# Substitutions in a nanobody against a bacterial peptidyl-prolyl cis-trans isomerase

Target, a bacterial peptidyl-prolyl cis-trans isomerase: MEETDSGLFIQVLQGGSGPPAGYGDEMGVHYTVWLPNGSKVDSSHDHDPPEPYPLILGSTSLIDGWVEGVTGMRMGERRKLVLPYDLAYGTEGRPPAIPAYSPLVFEVELADHIPAGEG

Starting nanobody, numbered sequentially along the chain: QVQLVESGGGLVQSGDSLRLSCTASGRFFGLAFMGWYRQAPGKRRELVADILNPENIYYADSVKGRFTISRDNTKDTVYLQMNSLKPEDTAVYYCNAQPLAQREGYWGKGTQVTVSS

A model of the two together, with the target as the first chain:
Amino acid sequence: MEETDSGLFIQVLQGGSGPPAGYGDEMGVHYTVWLPNGSKVDSSHDHDPPEPYPLILGSTSLIDGWVEGVTGMRMGERRKLVLPYDLAYGTEGRPPAIPAYSPLVFEVELADHIPAGEG
Amino acid sequence: QVQLVESGGGLVQSGDSLRLSCTASGRFFGLAFMGWYRQAPGKRRELVADILNPENIYYADSVKGRFTISRDNTKDTVYLQMNSLKPEDTAVYYCNAQPLAQREGYWGKGTQVTVSS
């Protein structure tokens, strides 16, 4: 697992193919998120039917760890992300599910990708 | 953008019950924190109840034991069952939803609840 300059940790779990995701791209991202103690908070896979979270990179108001963490993903790629609290929900958190000053652990998968200008 | 539509408000007497509903419309993605806030005249908006899932539910002390929050994810709807209503519960009640991975949430327009003595 590699730490970036922001303090985000990234580990590629499964490589993908095609162009890397960049700003302006439409993306669909499956995710699972845990607290550091291993408690699962949420997963896009738990929906019925399961659907990836849709976003436009650079436009959707994402937490900072996601902006950095999903940039450059290729279709089908899976990553583990460890977000320090300042790249997640910060000093306030979103209690009770996400405490103040909480790091978060994500697993993300790029499940849909429309590069800018192709839509 | 998610749009939130509240319903179920009204004028009731002290001791009565009301059930508020809030339905998310538009493209909704992943689980969101969903909650109810209220604002009485001349007061700040306050959190009443919040739910992510059955294991992550919050109630303000002023409503514990009287109010119950629940959600139906197949309908993208959150409910607030308000029992034993008091005049102090009079307020505009707002629905809030914040999808996980987003920095900010979405707000409904509010529904008025008025409890007469």

All structures here are models, and every effect on binding is a prediction drawn from them, not a measurement.

## CDR3 and the neighbouring loops

The first trial, L100P, is predicted to diminish binding. In the parent, the best design so far, CDR3 residue Leu100 lies against target Tyr31, Val33 and Asp42. Proline keeps Tyr31 and Val33 and adds a backbone hydrogen bond to target Tyr89, but leaves Asp42. Binder Leu31 and Asn53 also lose contacts, so the rigid ring may change how the other loops sit.

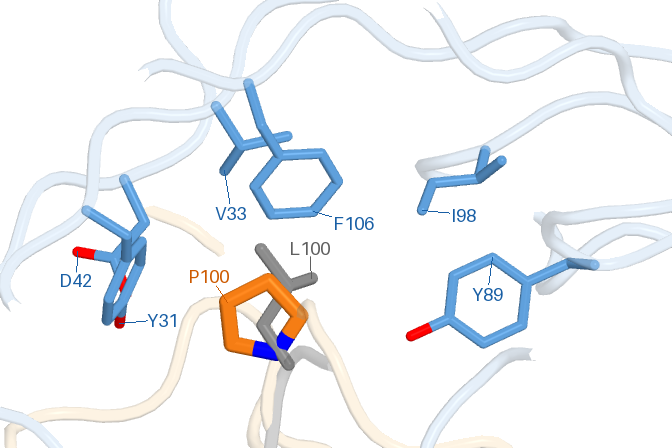
L100P among target Tyr31, Val33, Asp42 and Tyr89, with the old side chain gray, the new one orange and the target blue. Throughout, dashed lines are the polar contacts of just the one model drawn; only those that persist from model to model count as bonds in the text.

L52F+N96S+Q98L is expected to hurt severely. The parent's Leu52, in CDR2, rests on target Val41, while its Asn96 and Gln98, in CDR3, hydrogen-bond to target Arg94. Serine is shorter and leucine has no polar group, so that network probably suffers. The variant cannot be placed reliably on the target, which leaves the cause uncertain.

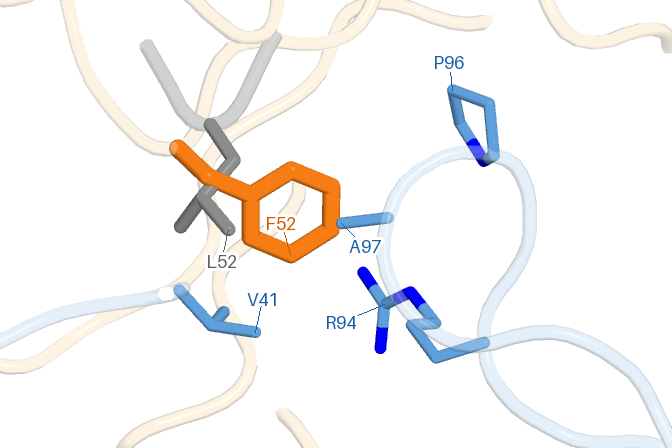
L52F with target Val41, Arg94, Pro96 and Ala97.

R103Y is predicted to be damaging. Binder Arg103 forms a salt bridge with target Asp64 and a main-chain hydrogen bond with target Ser61. Tyrosine preserves the main-chain bond and leans on Ser61, but has no charge to offer Asp64. The missing ion pair is the likeliest explanation.

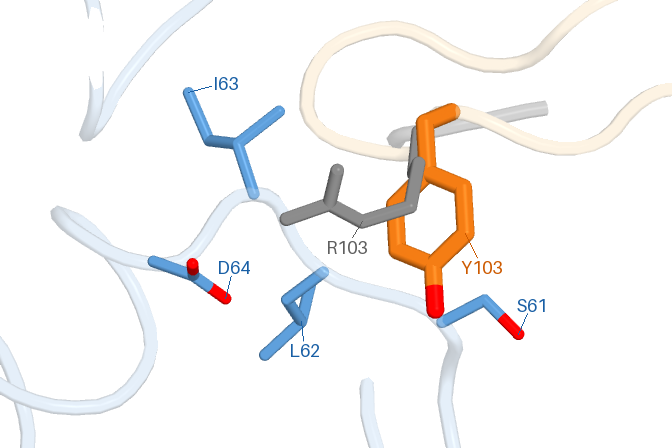
R103Y beside target Ser61 and Asp64.

A large drop in binding is predicted for L31H+F33Y+R103G. In the parent's CDR1, Leu31 touches target His47, and Phe33 lies against target Arg94, Ala97 and Ile98. Both become more polar, while glycine removes the charge facing target Asp64. No dependable model of the complex emerges, so the effects cannot be separated.

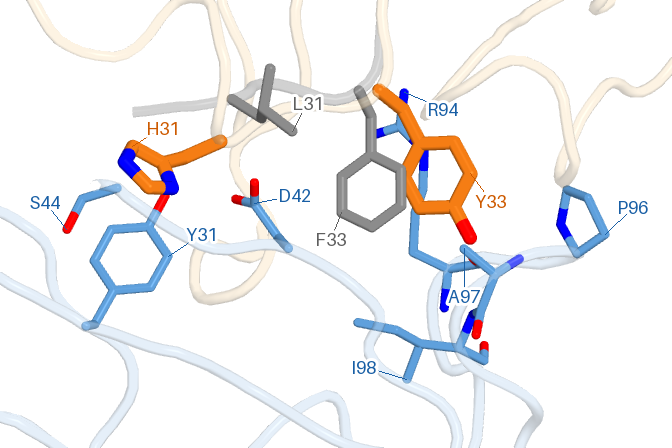
F33Y and L31H, laid onto the parent's pose, near target Tyr31, Asp42, Arg94 and Ile98.

D50S+N53R+L100E is expected to hurt badly. In CDR2, it removes the salt bridge from Asp50 to target Arg94 and replaces Asn53, which hydrogen-bonds to the backbone of target Val41. Glutamate at binder position 100 would bring a negative charge into a largely hydrophobic site beside target Asp42. Any of these could matter, and the binding mode is left undefined.

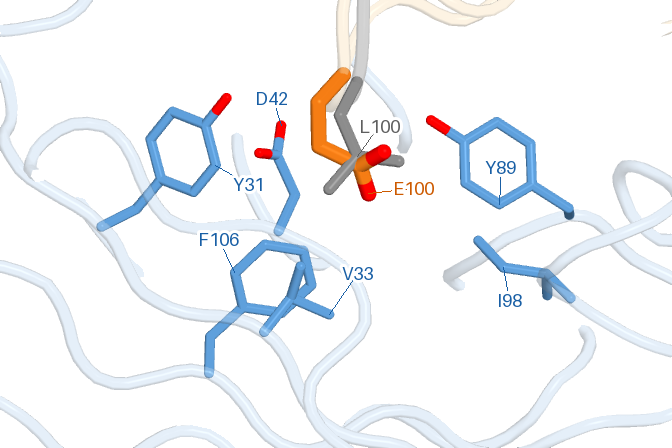
L100E with target Tyr31, Val33 and Asp42.

The trial of R27S+L52S+R103S is predicted to diminish binding. Binder Ser27 loses arginine's contact with target Pro54, and Ser52 merely grazes target Ala97 where leucine rested on Val41. Ser103 adds a hydrogen bond to target Ser61 but gives up the Asp64 salt bridge. Shorter side chains seem to leave too little contact, and binder Gly30 and Leu31 also let go of target His47.

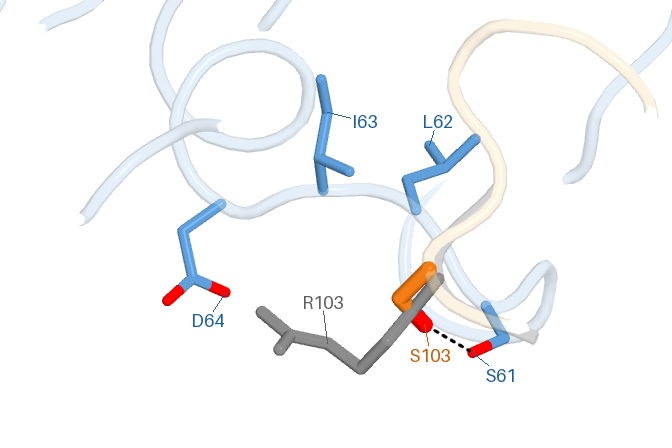
R103S beside target Ser61 and Asp64.

F33H+A101M+Q102I is predicted to be highly damaging. The parent's Ala101 sits against target Trp66 while its backbone hydrogen-bonds to target Ile63 and Tyr89, and its Gln102 hydrogen-bonds to target Tyr53. Methionine may crowd this site, isoleucine cannot make glutamine's bond, and histidine makes binder position 33 more polar. With no credible placement for the variant, these remain guesses.

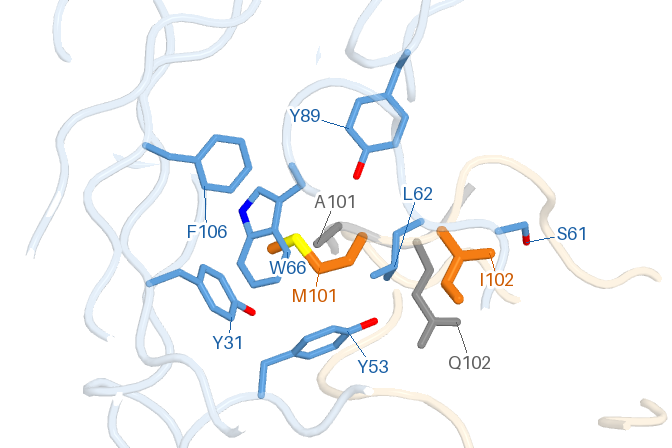
A101M and Q102I near target Tyr53, Trp66 and Tyr89.

## CDR1 and the surface around target His47

L31N+A101V+Q102R is predicted to be tolerated, with binding about unchanged. Binder Val101 keeps the main-chain bond to target Ile63 and reaches the rings of target Tyr31, Tyr53, Trp66 and Phe106, though the bond to Tyr89 goes. Binder Asn31 touches target Asp42 instead of His47, and Arg102 loses the hydrogen bond to target Tyr53. Extra packing may offset the losses. The starting sequence remains the parent.

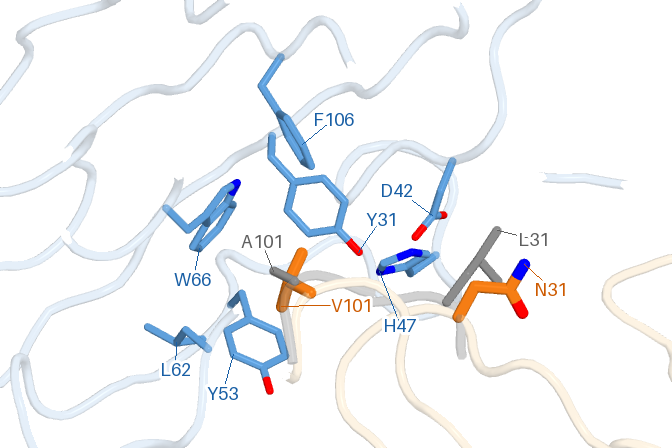
A101V and L31N with target Tyr31, Asp42, His47, Trp66 and Phe106.

L31M is predicted to boost binding. Leucine reaches only target His47, whereas methionine also lies along target Glu51, Pro52 and Tyr53. Its longer, unbranched chain probably follows this surface more closely. Binder Asn53 gains a hydrogen bond to target Asp42, and the Leu100 backbone gains one to target Tyr53. This variant becomes the parent.

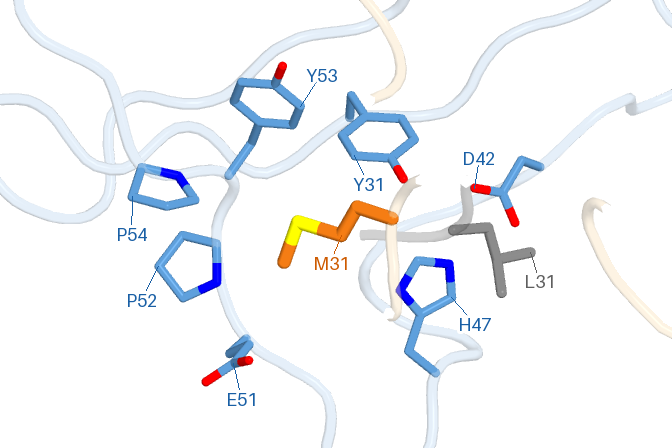
L31M against target His47, Glu51, Pro52 and Tyr53.

## CDR2, CDR3 and the target's Arg94 loop

D50Y+N56V+A101D is expected to hurt considerably. Binder Tyr50 trades the salt bridge with target Arg94 for contact with Ala97, and Val56 loses asparagine's hold on target Ala97 and the Val41 backbone. Binder Asp101 hydrogen-bonds to target Tyr53, but puts a charge next to Trp66, where burying it is probably costly. The whole nanobody shifts, and its Met31 leaves target His47 and Glu51.

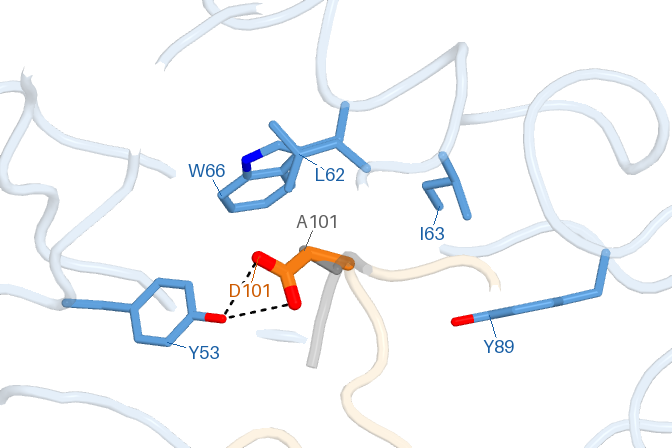
A101D with target Tyr53, Ile63 and Trp66.

F28I+D50W+R103K is predicted to be damaging. Binder position 28 makes no lasting contact before or after. Lys103 retains the salt bridge to target Asp64 and adds packing on Leu62 and Ile63. Trp50 covers target Arg94, Pro95 and Pro96 but cannot pair with the arginine's charge, and the nanobody moves on the target. Position 50 is the leading suspect, though it is not changed alone.

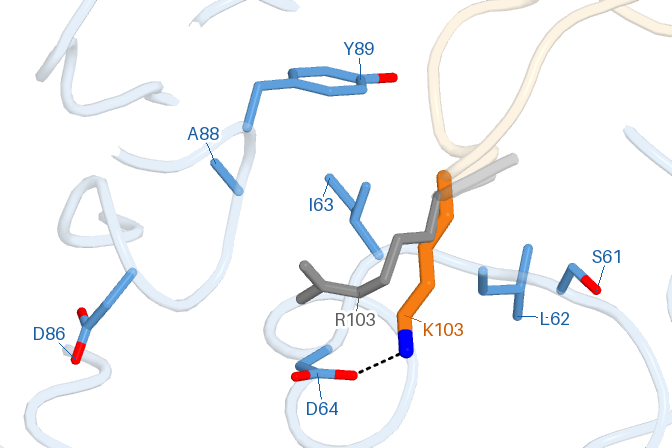
R103K with target Ser61, Leu62, Ile63 and Asp64.

Y58F+L100I+R103K is expected to help. Binder Phe58 rests on target Pro96 as tyrosine did, so the hydroxyl seems dispensable. Ile100 keeps target Tyr31 and adds packing on Tyr53. Lys103 again lays its hydrocarbon chain along target Leu62 and Ile63 while pairing with Asp64, this time with binder Asp50 intact. Closer packing with the charges preserved is a plausible reason, and all three substitutions pass into the new parent.

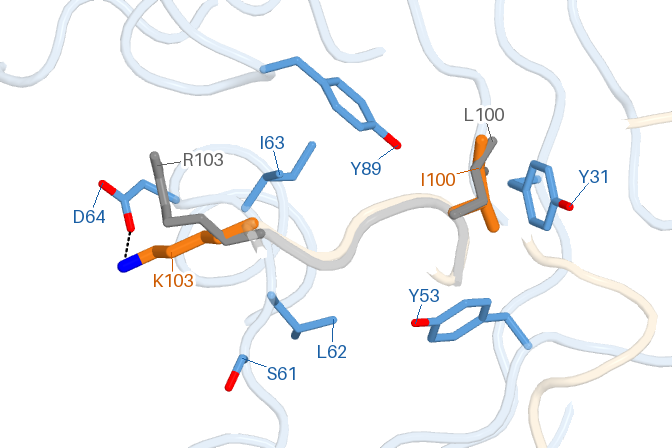
R103K and L100I with target Tyr31, Tyr53, Leu62, Ile63 and Asp64.

## CDR1 and the target's Pro49–Glu51 stretch

G30H+A32Y+N53P is predicted to be advantageous. Binder Gly30 only brushes target His47, whereas histidine lies against target Pro49 and Glu51, hydrogen-bonding to the former's backbone and to the latter. Binder Pro53 exchanges asparagine's bonds to target Val41 and Asp42 for packing on His47. Position 32 has no stable target contact with either side chain. His30 offers the clearest explanation, but the gain belongs to the set, which is carried forward.

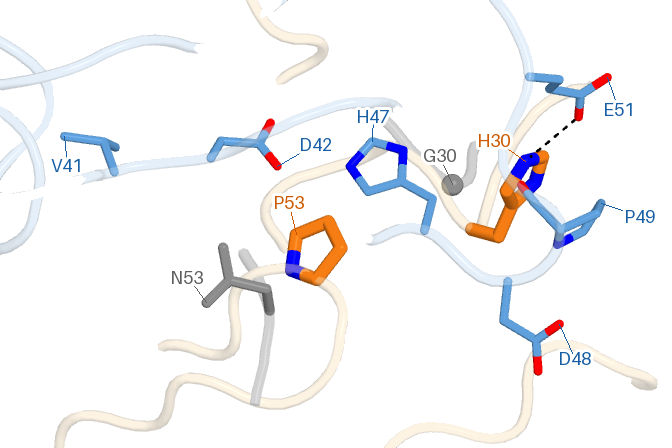
G30H and N53P near target Asp42, His47, Pro49 and Glu51.

M31W is predicted to diminish binding sharply. The parent's Met31 touches target His47 and Tyr53, and tryptophan extends this to target Tyr31, Glu51, Pro52 and Pro54. However, binder His30 loses its hydrogen bond and packing at target Pro49, and binder Phe28 leaves target Glu51. The large, rigid ring apparently gains its contacts by displacing its CDR1 neighbours.

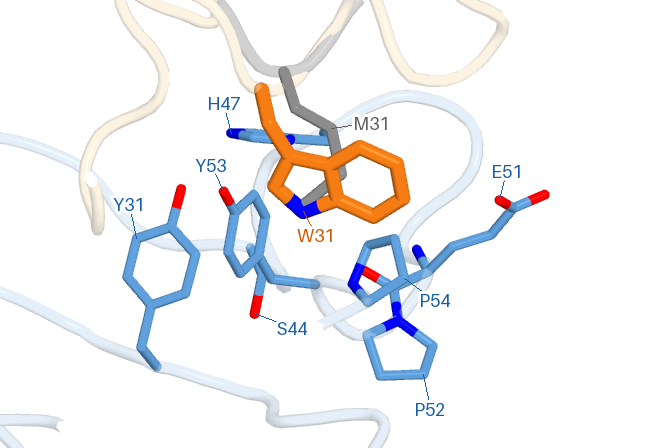
M31W with target His47, Glu51, Pro52 and Tyr53.

## The aromatic pocket and target Arg94

G35R+P54Q+I100W is expected to hurt greatly. At binder position 35, arginine replaces a glycine that scarcely meets target Arg94, bringing like charges together. Gln54 gains hydrogen bonds to target Asp42 and the Ser43 backbone. Trp100 spreads beyond isoleucine's partners, now target Tyr31 and Phe106, to Val33, Val41, Asp42 and Ile98. Yet binder Asp50 and Phe33 both lose Arg94. Repulsion, crowding or both may outweigh the additions.

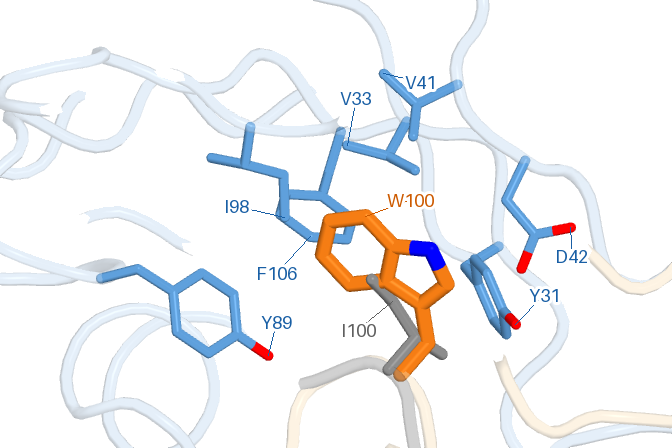
I100W among target Tyr31, Val33, Asp42, Ile98 and Phe106.

Much weaker binding is predicted for D50G+F58L+A101Y. Binder Gly50 loses both the salt bridge to target Arg94 and contact with Pro96, which binder Leu58 still reaches. Tyr101 adds contacts with target Tyr31, Tyr53 and Leu62 but lacks alanine's backbone bond to Tyr89. Binder His30 also comes away from target Pro49, suggesting that the changes disturb the fit more widely.

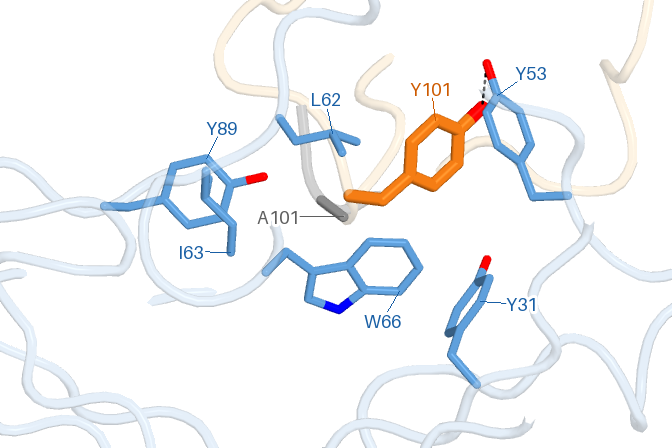
A101Y with target Tyr31, Tyr53, Leu62 and Trp66.

D50G+L52V+F58V is predicted to be very damaging. The salt bridge to target Arg94 is again absent. Binder Val52 only skims target Val41 and Ala97, where leucine sat firmly on Ala97, while Val58 keeps target Pro96. Binder Phe33 and Asn96 also lose Arg94, although Gln98 gains a hydrogen bond to it. Shrinking these CDR2 side chains probably leaves that target loop poorly supported.

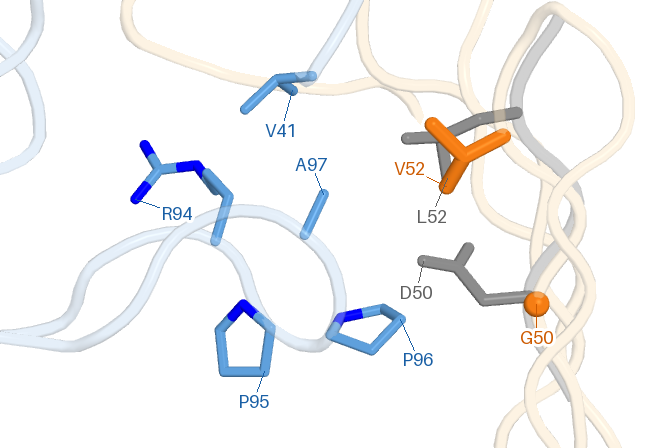
L52V and D50G near target Val41, Arg94, Pro96 and Ala97.

D50S+I100L+K103R is expected to hurt. Binder Ser50 cannot form the salt bridge to target Arg94 and hardly reaches Pro96. The other substitutions restore starting residues: Leu100 trades target Phe106 for Val33 and Asp42, and Arg103 keeps target Asp64 but loses lysine's packing on Leu62 and Ile63. The decline fits a role for Asp50, though the reversions may contribute.

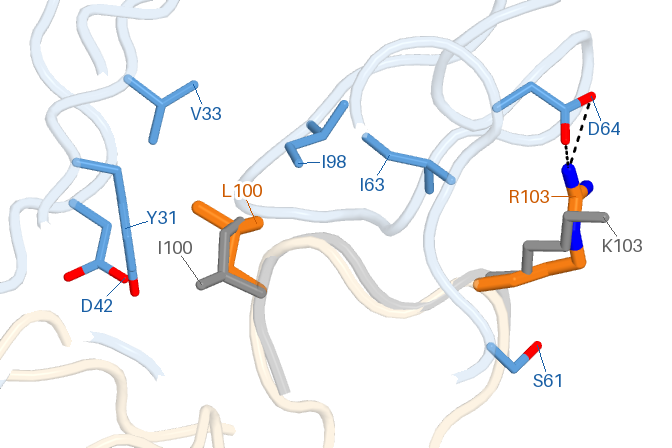
I100L and K103R with target Tyr31, Val33, Ser61 and Asp64.

## What the predictions favor against this target

The best design carries G30H+L31M+A32Y+N53P+Y58F+L100I+R103K. It is predicted to bind far better than the starting nanobody, and its interface is modelled with confidence.

Final sequence: QVQLVESGGGLVQSGDSLRLSCTASGRFFHMYFMGWYRQAPGKRRELVADILPPENIFYADSVKGRFTISRDNTKDTVYLQMNSLKPEDTAVYYCNAQPIAQKEGYWGKGTQVTVSS

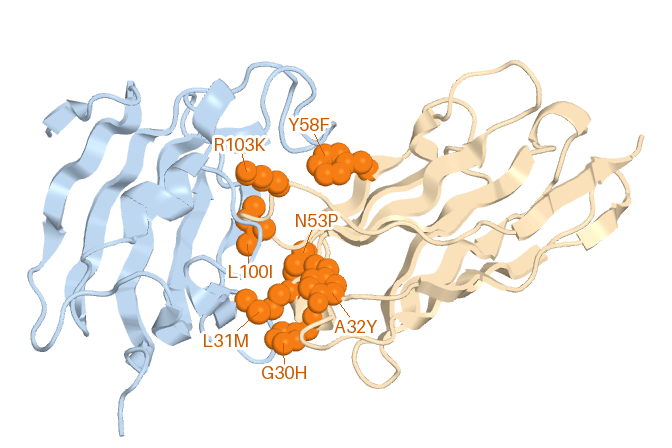
The final complex, with the target pale blue, the binder pale orange and side chains that differ from the start as orange spheres.

The predictions favor a charged partner for both target Arg94 and target Asp64. Binder Asp50 pairs with Arg94, supported by Phe33, Asn96 and Gln98. Every variant replacing Asp50 fares worse, although each carries other substitutions. Binder position 103 suits a positive side chain, and lysine also packs along target Leu62 and Ile63.

In the target's aromatic pocket, the models favor modest hydrophobic residues: isoleucine at binder position 100 and alanine at 101, with valine tolerated at 101 in one combination. The CDR3 backbone bonds to target Ser61, Ile63 and Tyr89, and the bond from Gln102 to target Tyr53, complete this patch.

Around the edge, flexible methionine at binder position 31 suits target His47 and Tyr53, and is the only substitution predicted to help when tried alone. In the best design, His30 supplies hydrogen bonds at target Pro49 and Glu51, while Leu52 and Phe58 cover target Ala97 and Pro96.

The predictions argue against tryptophan at binder position 31, proline at 100 and loss of either salt bridge. Less directly, they disfavor acidic or bulky residues at 100 and 101, and a positive charge at 35 beside target Arg94. A larger side chain can touch more of this target and still be predicted to weaken binding when its neighbours lose their hold.